The target is phosphoribosylglycinamide formyltransferase from an Acidobacteriota bacterium, possibly just one domain of it. The site spans several strands with neighbouring loops and a short helical stretch, offering aromatic rings, polar groups and lysines. The binder is a helical protein of 88 residues. Nothing here has been measured: every structure and outcome is a prediction.

Target sequence: MSKLQKSEEREERVLAKLREICLALPGAREVRTWGHPTFQAGKKSFAVLEQYNGHLCICFKATLALQQLLIEDPRFFKSPYIGHQGWVSLIADRRPNWKEVQRLVRESHSLVSLFKPRSRMA

Starting binder: NEEEEAEEEVEDLDIDEIILQVHQILIRVDEKGDGNEEIKKMIEKLLKLSKKFYEAEEKGDEEEVEKLEKEIIKEFKELLKPIKEEEQ

Folding the sequences together gives this model.
């Protein structure tokens, strides 16, 4: 089994688990945005699965305070370009702690469900 | 057609969602290795605008926020045209 095929199988397993967690949340739906599995509550994204710098990453939104705490652990890093919003990336190359992911994703869902849009363009 | 649909979708998004999509586009462009220098410059411009937008928002500068929102939306619409492989 090639290295590429192993990577694809890991991504499929991680995605299946992430779907289970995300789609159990109120109003959650899965879309693909620019090829990335993305989970939304209404029009707000709260979790993304992506490849970044050769790592499989579970991305979720956090408060800026929680983001600062999480990134002290090398498994987490501030999501590039979107970190100002509170996005955090968790390296999932090895099996993640799914209880931890569930808590973080639930909090992300809660944050975006309470978020009021900047609707000056509406 | 596709251009019209993309423009309608952008008008429904807030800035946070636009910048998330810009991030995803950058990853996709880098992954394909089909890096059009013009597209990369447009992405860089959008990321710089987003930084200014969040700084203005933090300062409560409502006039600058409104200006930057309009600029970001305009530039994102322009970015979508070449990526969708449509005529310019």
């Amino acid at each position: 089994m090639s290295k590429l095929q192993k990577s694809e199988e890991r991504e499929e397993r991680v995605l299946a688990k992430l779907r289970e967690i995300c789609l159990a949340l109120p109003g959650a739906r899965e879309v693909r945005t620019w090829g990335h599995p993305t989970f939304q509550a209404g029009k707000k994204s709260f979790a993304v699965l992506e490849q970044y710098n050769g790592h499989l990453c579970i991305c979720f939104k956090a408060t800026l305070a929680l983001q600062q705490l999480l990134i002290e652990d090398p498994r987490f890093f501030k999501s590039p370009y979107i970190g100002h919003q509170g996005w955090v990336s968790l390296i999932a190359d090895r099996r993640p702690n799914w209880k931890e992911v569930q808590r973080l994703v639930r909090e992300s869902h809660s944050l975006v469900s309470l978020f009021k849009p900047r609707s000056r363009m509406a | 057609n596709e251009e019209e649909e993309a423009e309608e979708e952008v008008e429904d998004l807030d800035i946070d969602e636009i910048i998330l999509q810009v991030h995803q586009i950058l990853i996709r462009v880098d992954e394909k290795g089909d890096g059009n220098e013009e597209i990369k410059k447009m992405i860089e411009k959008l990321l710089k605008l987003s930084k200014k937008f969040y700084e203005a928002e933090e300062k409560g500068d409502e006039e600058e926020v409104e200006k930057l929102e309009k600029e970001i939306i305009k530039e994102f619409k322009e970015l979508l045209k070449p990526i969708k492989e449509e005529e310019q």

Each trial modifies the best design so far and is compared with it. Swapped residues always belong to the binder, and the partners they touch belong to the target.

Trial 1. How does a binder with Q24N and R28K compare with the starting design? In helix 2, Q24 hydrogen-bonds to the target's T33 and T38 and lies against W34 and H36, while R28 grazes W34.

Result: It is predicted to bind far more weakly, with no reliable placement on the target. Asparagine may be too short to reach both threonines, though R28K could share the blame.

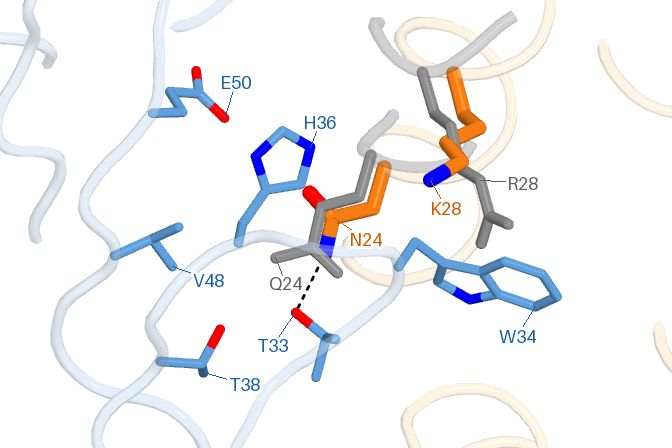
Q24N and R28K near target T33, W34, H36 and T38, with old side chains gray, new ones orange and target residues blue. Throughout, dashed lines are the polar contacts of just the one model drawn; only those that persist from model to model count as bonds in the text.

Trial 2. Does binding survive I27N, Y54H and I73L intact? I27 rests against H36 and Y52. Y54, in helix 3, touches H84 and hydrogen-bonds to Q85. I73, in helix 4, has no lasting partner.

Result: No, predicted binding weakens. N27 only skims H36, E50 and Q51, H54 keeps H84 but loses Q85, and L73 stays uninvolved. The thinner contact may explain the decline, but no swap is isolated.

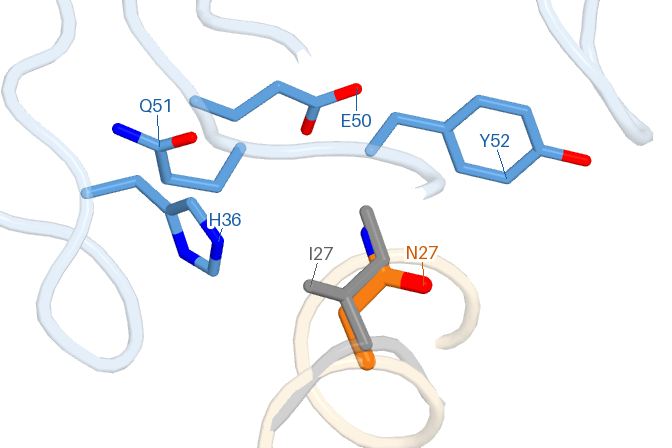
I27N beside target H36, E50, Q51 and Y52.

Trial 3. Do D14F, E17V and F53M make a better binder? D14, in a loop, forms a salt bridge with K44. E17, in helix 2, lies along K44 and hydrogen-bonds to the side chain and backbone of S45. F53, in helix 3, touches R118.

Result: No, the prediction is a much poorer binder with no dependable binding position. Replacing acids with hydrophobic groups probably suits this lysine-rich edge badly.

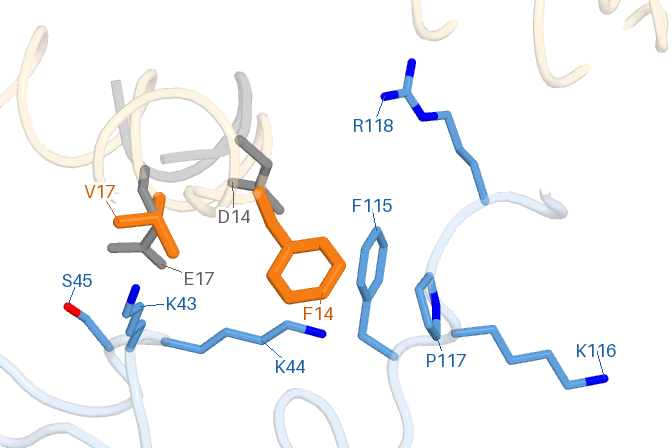
D14F and E17V near target K43, K44, S45 and R118.

Trial 4. Up, down or flat: what do E17M, R28K and E57I do to binding? E17 engages K44 and S45, R28 brushes W34, and E57, in helix 3, pairs its charge with R118.

Result: Sharply down in the prediction, and the complex is uncertain. Methionine and isoleucine cannot replace a carboxylate's polar bonds, a plausible cause.

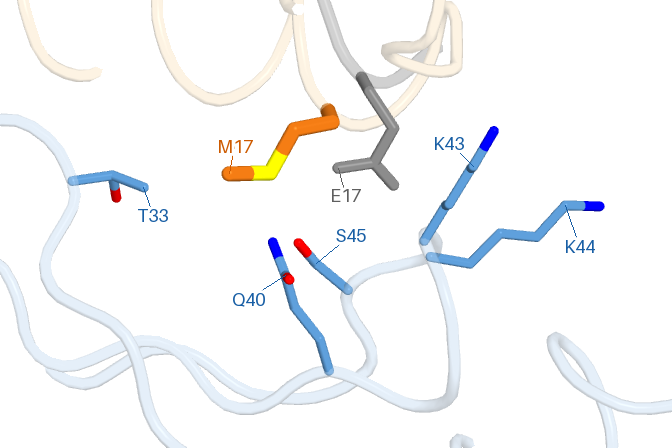
E17M near target Q40, K43, K44 and S45.

Trial 5. Do D16E, Q21M and K70F improve, impair or maintain binding? In helix 2, D16 forms salt bridges with K61 and R118 and a backbone hydrogen bond to Q85. Q21 touches and hydrogen-bonds to W34. K70, in helix 4, has no regular contact.

Result: They likely impair it, as modelled. E16 keeps K61 and bonds to W87, but loses R118 and the Q85 hydrogen bond. M21 merely grazes T33 and W34, and F70 finds no partner. The lost polar bonds may outweigh the gain.

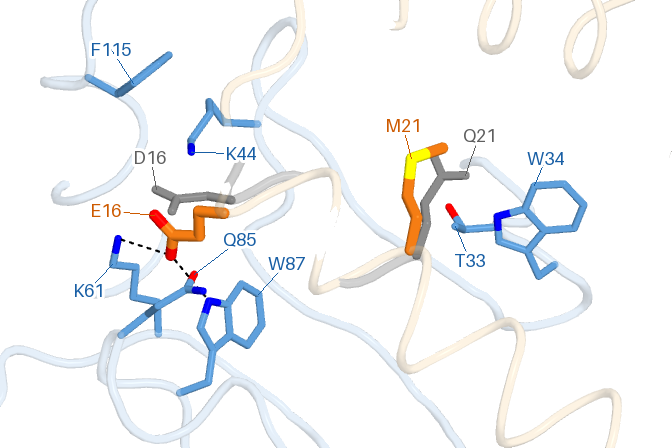
D16E and Q21M among target W34, K61, Q85 and W87.

Trial 6. If the binder carried L20Q and I73D, would binding get stronger? L20, in helix 2, nestles against V48 and W87, while I73 makes no sustained contact.

Result: No, it is expected to weaken greatly, leaving no convincing complex. Glutamine probably fits this hydrophobic patch poorly, and a charge at 73 might disturb the binder's fold.

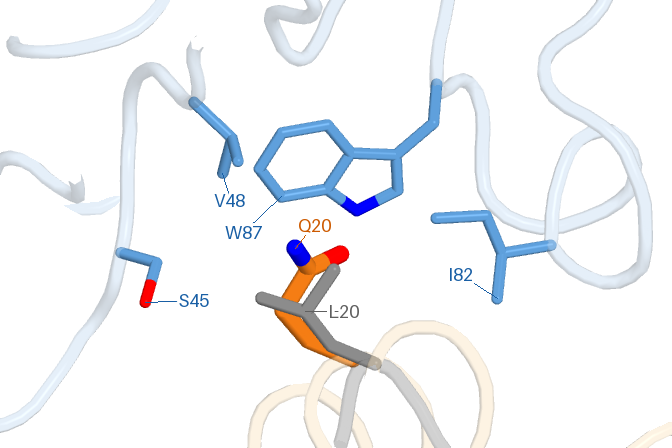
L20Q facing target V48, I82 and W87.

Trial 7. How does the variant with D16Q, I25V and R28K bind? D16 pairs with K61 and R118, I25 leans on W34 from helix 2, and R28 just reaches that ring.

Result: Far more weakly, by prediction, with its placement unresolved. Losing a charge and trimming a hydrophobic contact could both hurt. R28K has accompanied several large drops, but never alone, so its role is unclear.

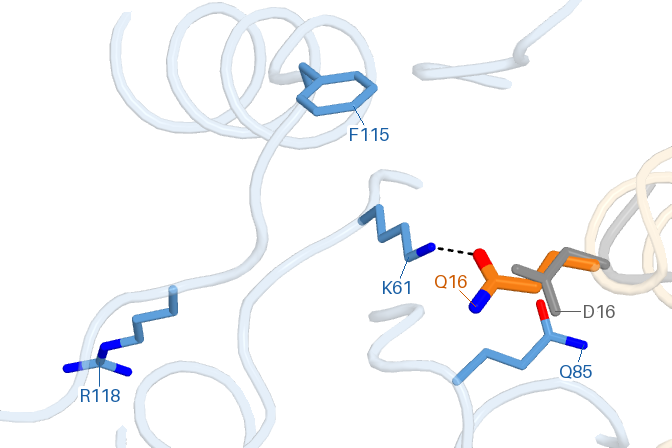
D16Q near target K61, Q85 and R118.

Trial 8. Does binding survive E3A and H23Y intact? E3, in helix 1, has no lasting contact. H23, in helix 2, touches E50, P80 and I82, hydrogen-bonding to E50 and the P80 backbone.

Result: Yes, and predicted binding improves, so both swaps carry forward. Y23 gives up the P80 hydrogen bond but keeps the rest and adds Y81, suggesting that a larger ring covers this loop better. A3 brushes W34, and the binder's E2 now bonds to the backbone of W34 and G35, so either swap could be responsible.

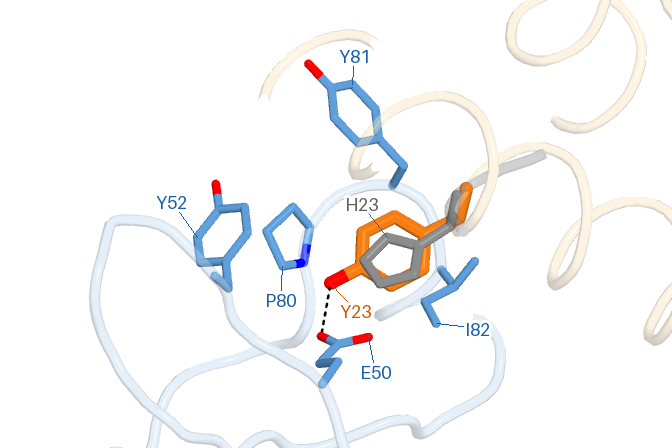
H23Y beside target E50, P80, Y81 and I82.

Trial 9. Do L26H, R28Q and I43A make a better binder? In helix 2, L26 touches Y81 and R28 now rests on W34. I43, in helix 3, has no regular partner.

Result: Yes, it is predicted to be better, and all three are kept. Q28 stays against W34, H26 and A43 hold no consistent contact here, and the binder's E2 gains T33 while losing G35. These contacts do not clearly explain the gain.

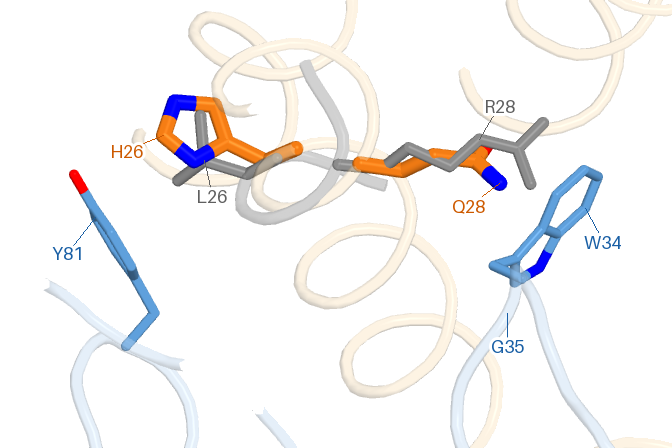
R28Q and L26H with target W34, G35 and Y81.

Trial 10. Up, down or flat for I27N, E31N and Y54F? I27 lies against H36, E31 in the same helix skims Q51, and Y54 touches H84 and bonds to Q85.

Result: Up, as computed, making this the best design so far. N27 hydrogen-bonds to H36, and both new asparagines bond to the Q51 backbone. F54 keeps H84 but loses Q85. The amides probably suit this polar strand edge, although I27N formed no such bonds in trial 2, so its value may depend on its neighbours.

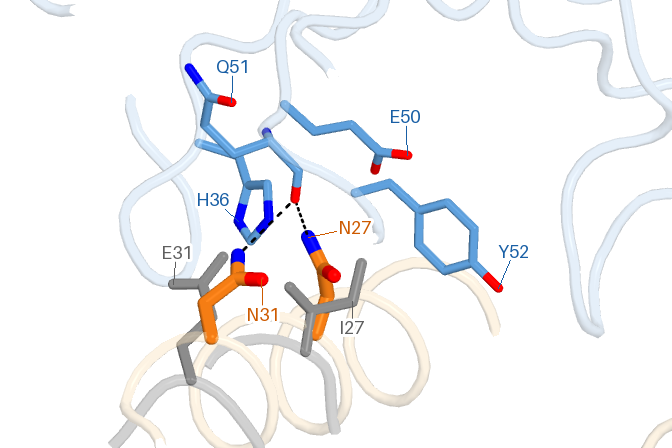
I27N and E31N beside target H36, Q51 and Y52.

Trial 11. Do E17D, Q28E and N31P improve, impair or maintain binding? E17 lies along K43 and K44 and bonds to S45. Q28 now bonds to the backbone of W34, and N31 to that of Q51.

Result: They likely impair it severely, in the prediction. D17 keeps S45 and adds Q40 but loses K43, E28 shifts to H36, and P31 loses Q51. The binder's E2 also leaves T33 and W34. Proline may distort the helix, and the loosened hold on W34 probably costs too.

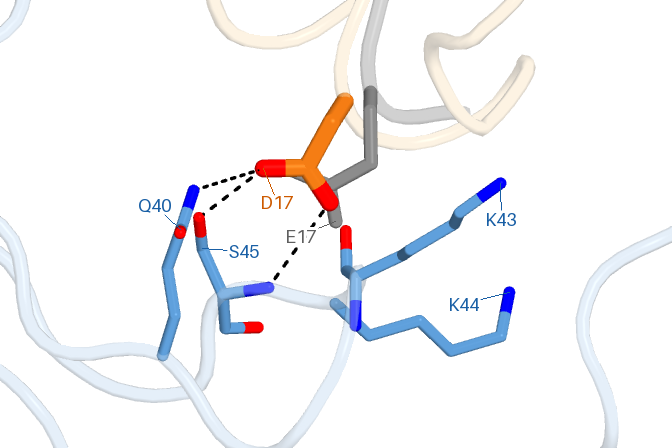
E17D near target Q40, K43, K44 and S45.

Trial 12. With K51V and E69D, would binding get stronger? K51, in helix 3, grazes H84. E69, in helix 4, now forms a salt bridge with R120.

Result: No, predicted binding stays about the same, and neither swap is kept. V51 settles against H84 and D69 preserves the salt bridge, so either acid seems adequate.

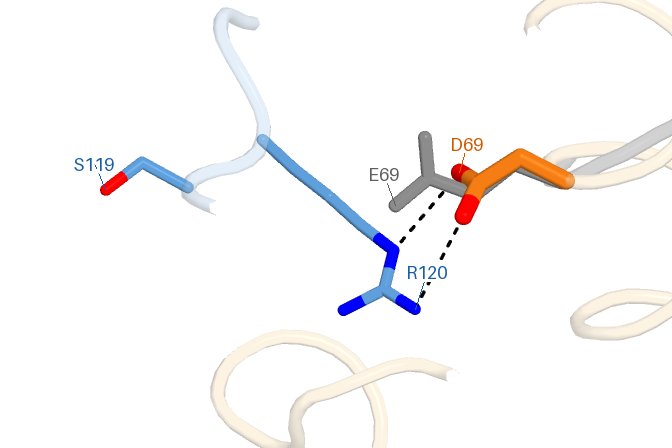
E69D beside target S119 and R120.

Trial 13. How does the variant with I15V and E44D bind? I15, in helix 2, just reaches R120, and E44, in helix 3, brushes Y81.

Result: About as well, by prediction, so the best design so far stands. V15 loses its faint contact and D44 keeps its own. Both positions appear peripheral.

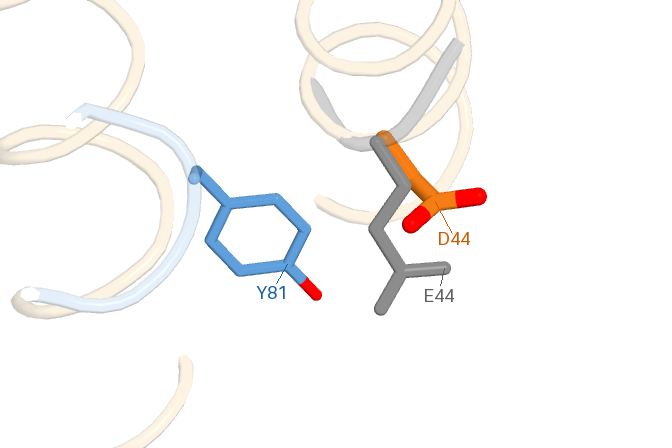
E44D near target Y81.

Trial 14. Does binding survive K51V, E69D and I83V intact? K51 skims H84, E69 pairs with R120, and I83, in helix 4, rests against W34.

Result: Yes, it is modelled as essentially unchanged, and nothing is adopted. V51 meets H84, D69 holds R120 and V83 still reaches W34. Comparison with trial 12 suggests that shortening I83 costs little.

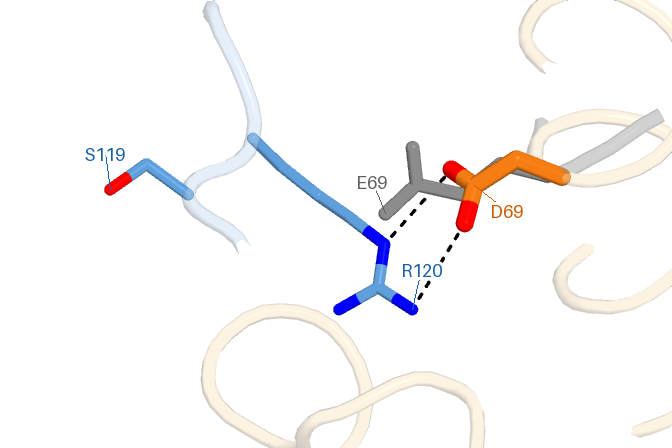
E69D with target S119 and R120.

Trial 15. Do E2Y, D16E and K51N make a better binder? E2, in helix 1, touches T33 and bonds to the W34 backbone. D16 now hydrogen-bonds to Q85, and K51 grazes H84.

Result: No, a poorer one is predicted. Y2 loses hold of the target, E16 trades the Q85 hydrogen bond for a K61 salt bridge, and N51 only skims Y81 and H84. Releasing the W34 loop is a plausible cause, though D16E also accompanied the decline in trial 5.

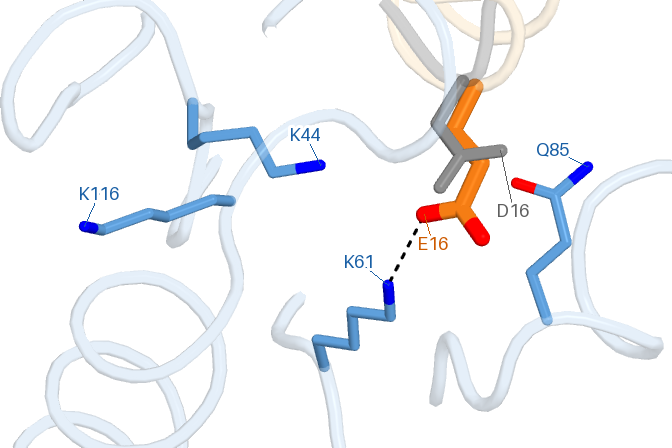
D16E near target K44, K61 and Q85.

Trial 16. Up, down or flat for L20W and L47V? L20 sits against W87, and L47, in helix 3, against Y81.

Result: Steeply down in the prediction, with no trustworthy arrangement of the partners. Tryptophan may be too bulky here, just as glutamine may be too polar, though shortening L47 could also matter.

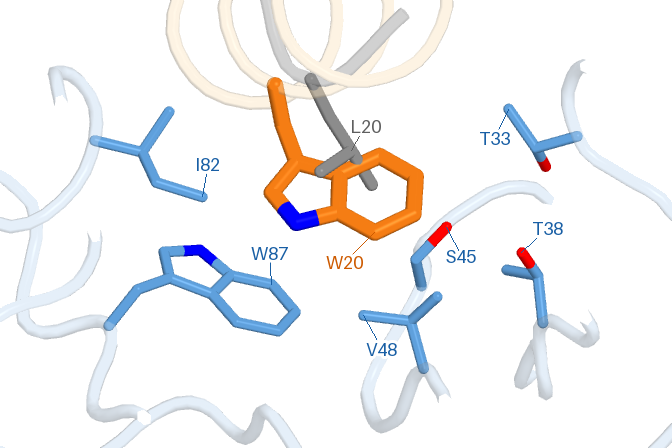
L20W among target T38, V48, I82 and W87.

Trial 17. Do D30V and V65A improve, impair or maintain binding? Neither D30, in helix 2, nor V65, in helix 4, touches the target consistently.

Result: They likely maintain it, as computed, and are not kept. Neither replacement gains a partner, which probably explains the indifference.

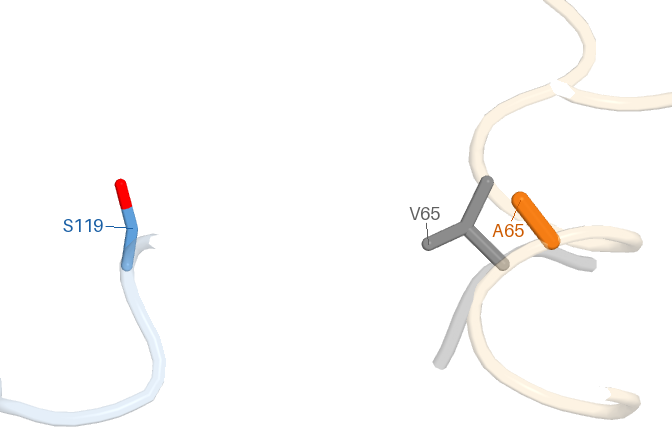
V65A near target S119.

The best design overall comes from trial 10 and carries E3A, H23Y, L26H, I27N, R28Q, E31N, I43A and Y54F. It is predicted to bind far better than the start, with a confidently modelled interface in which H26 does touch Y81.

Final binder: NEAEEAEEEVEDLDIDEIILQVYQIHNQVDNKGDGNEEIKKMAEKLLKLSKKFFEAEEKGDEEEVEKLEKEIIKEFKELLKPIKEEEQ

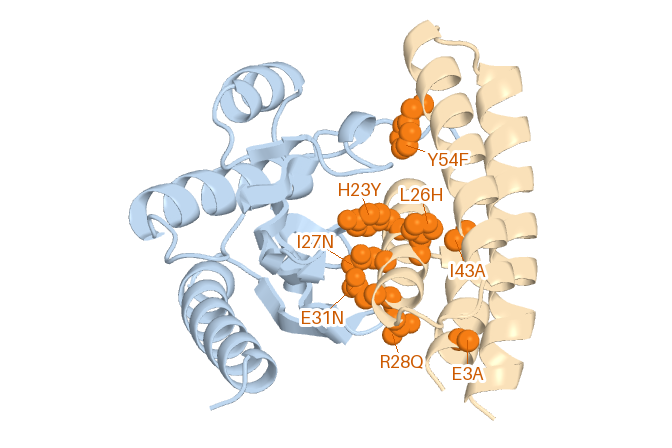
The final complex, with the target pale blue, the binder pale orange and side chains that differ from the start as orange spheres.

What does this target want? The predictions favor an interface carried by the binder's helix 2. It offers acids at 16 and 17 for the target's Q85 and S45, leucine at 20 for W87, tyrosine at 23 for E50 and the P80 loop, and glutamine at 24 for T33 and T38. Asparagines at 27 and 31 meet the Q51 backbone. The target's W34 is surrounded by the binder's polar E2, Q21 and Q28 and hydrophobic I25, L80 and I83. Farther out, the binder's L47 and F54 meet Y81 and H84, and acids at 14 and 69 pair with K44 and R120.

Because the swaps came in groups, the cautions are tentative. The predictions favor keeping the acids at 14, 16 and 17 unchanged, and avoiding a polar or oversized residue at 20, a shorter one at 24, proline at 31, or changes that loosen the hold on the target's W34.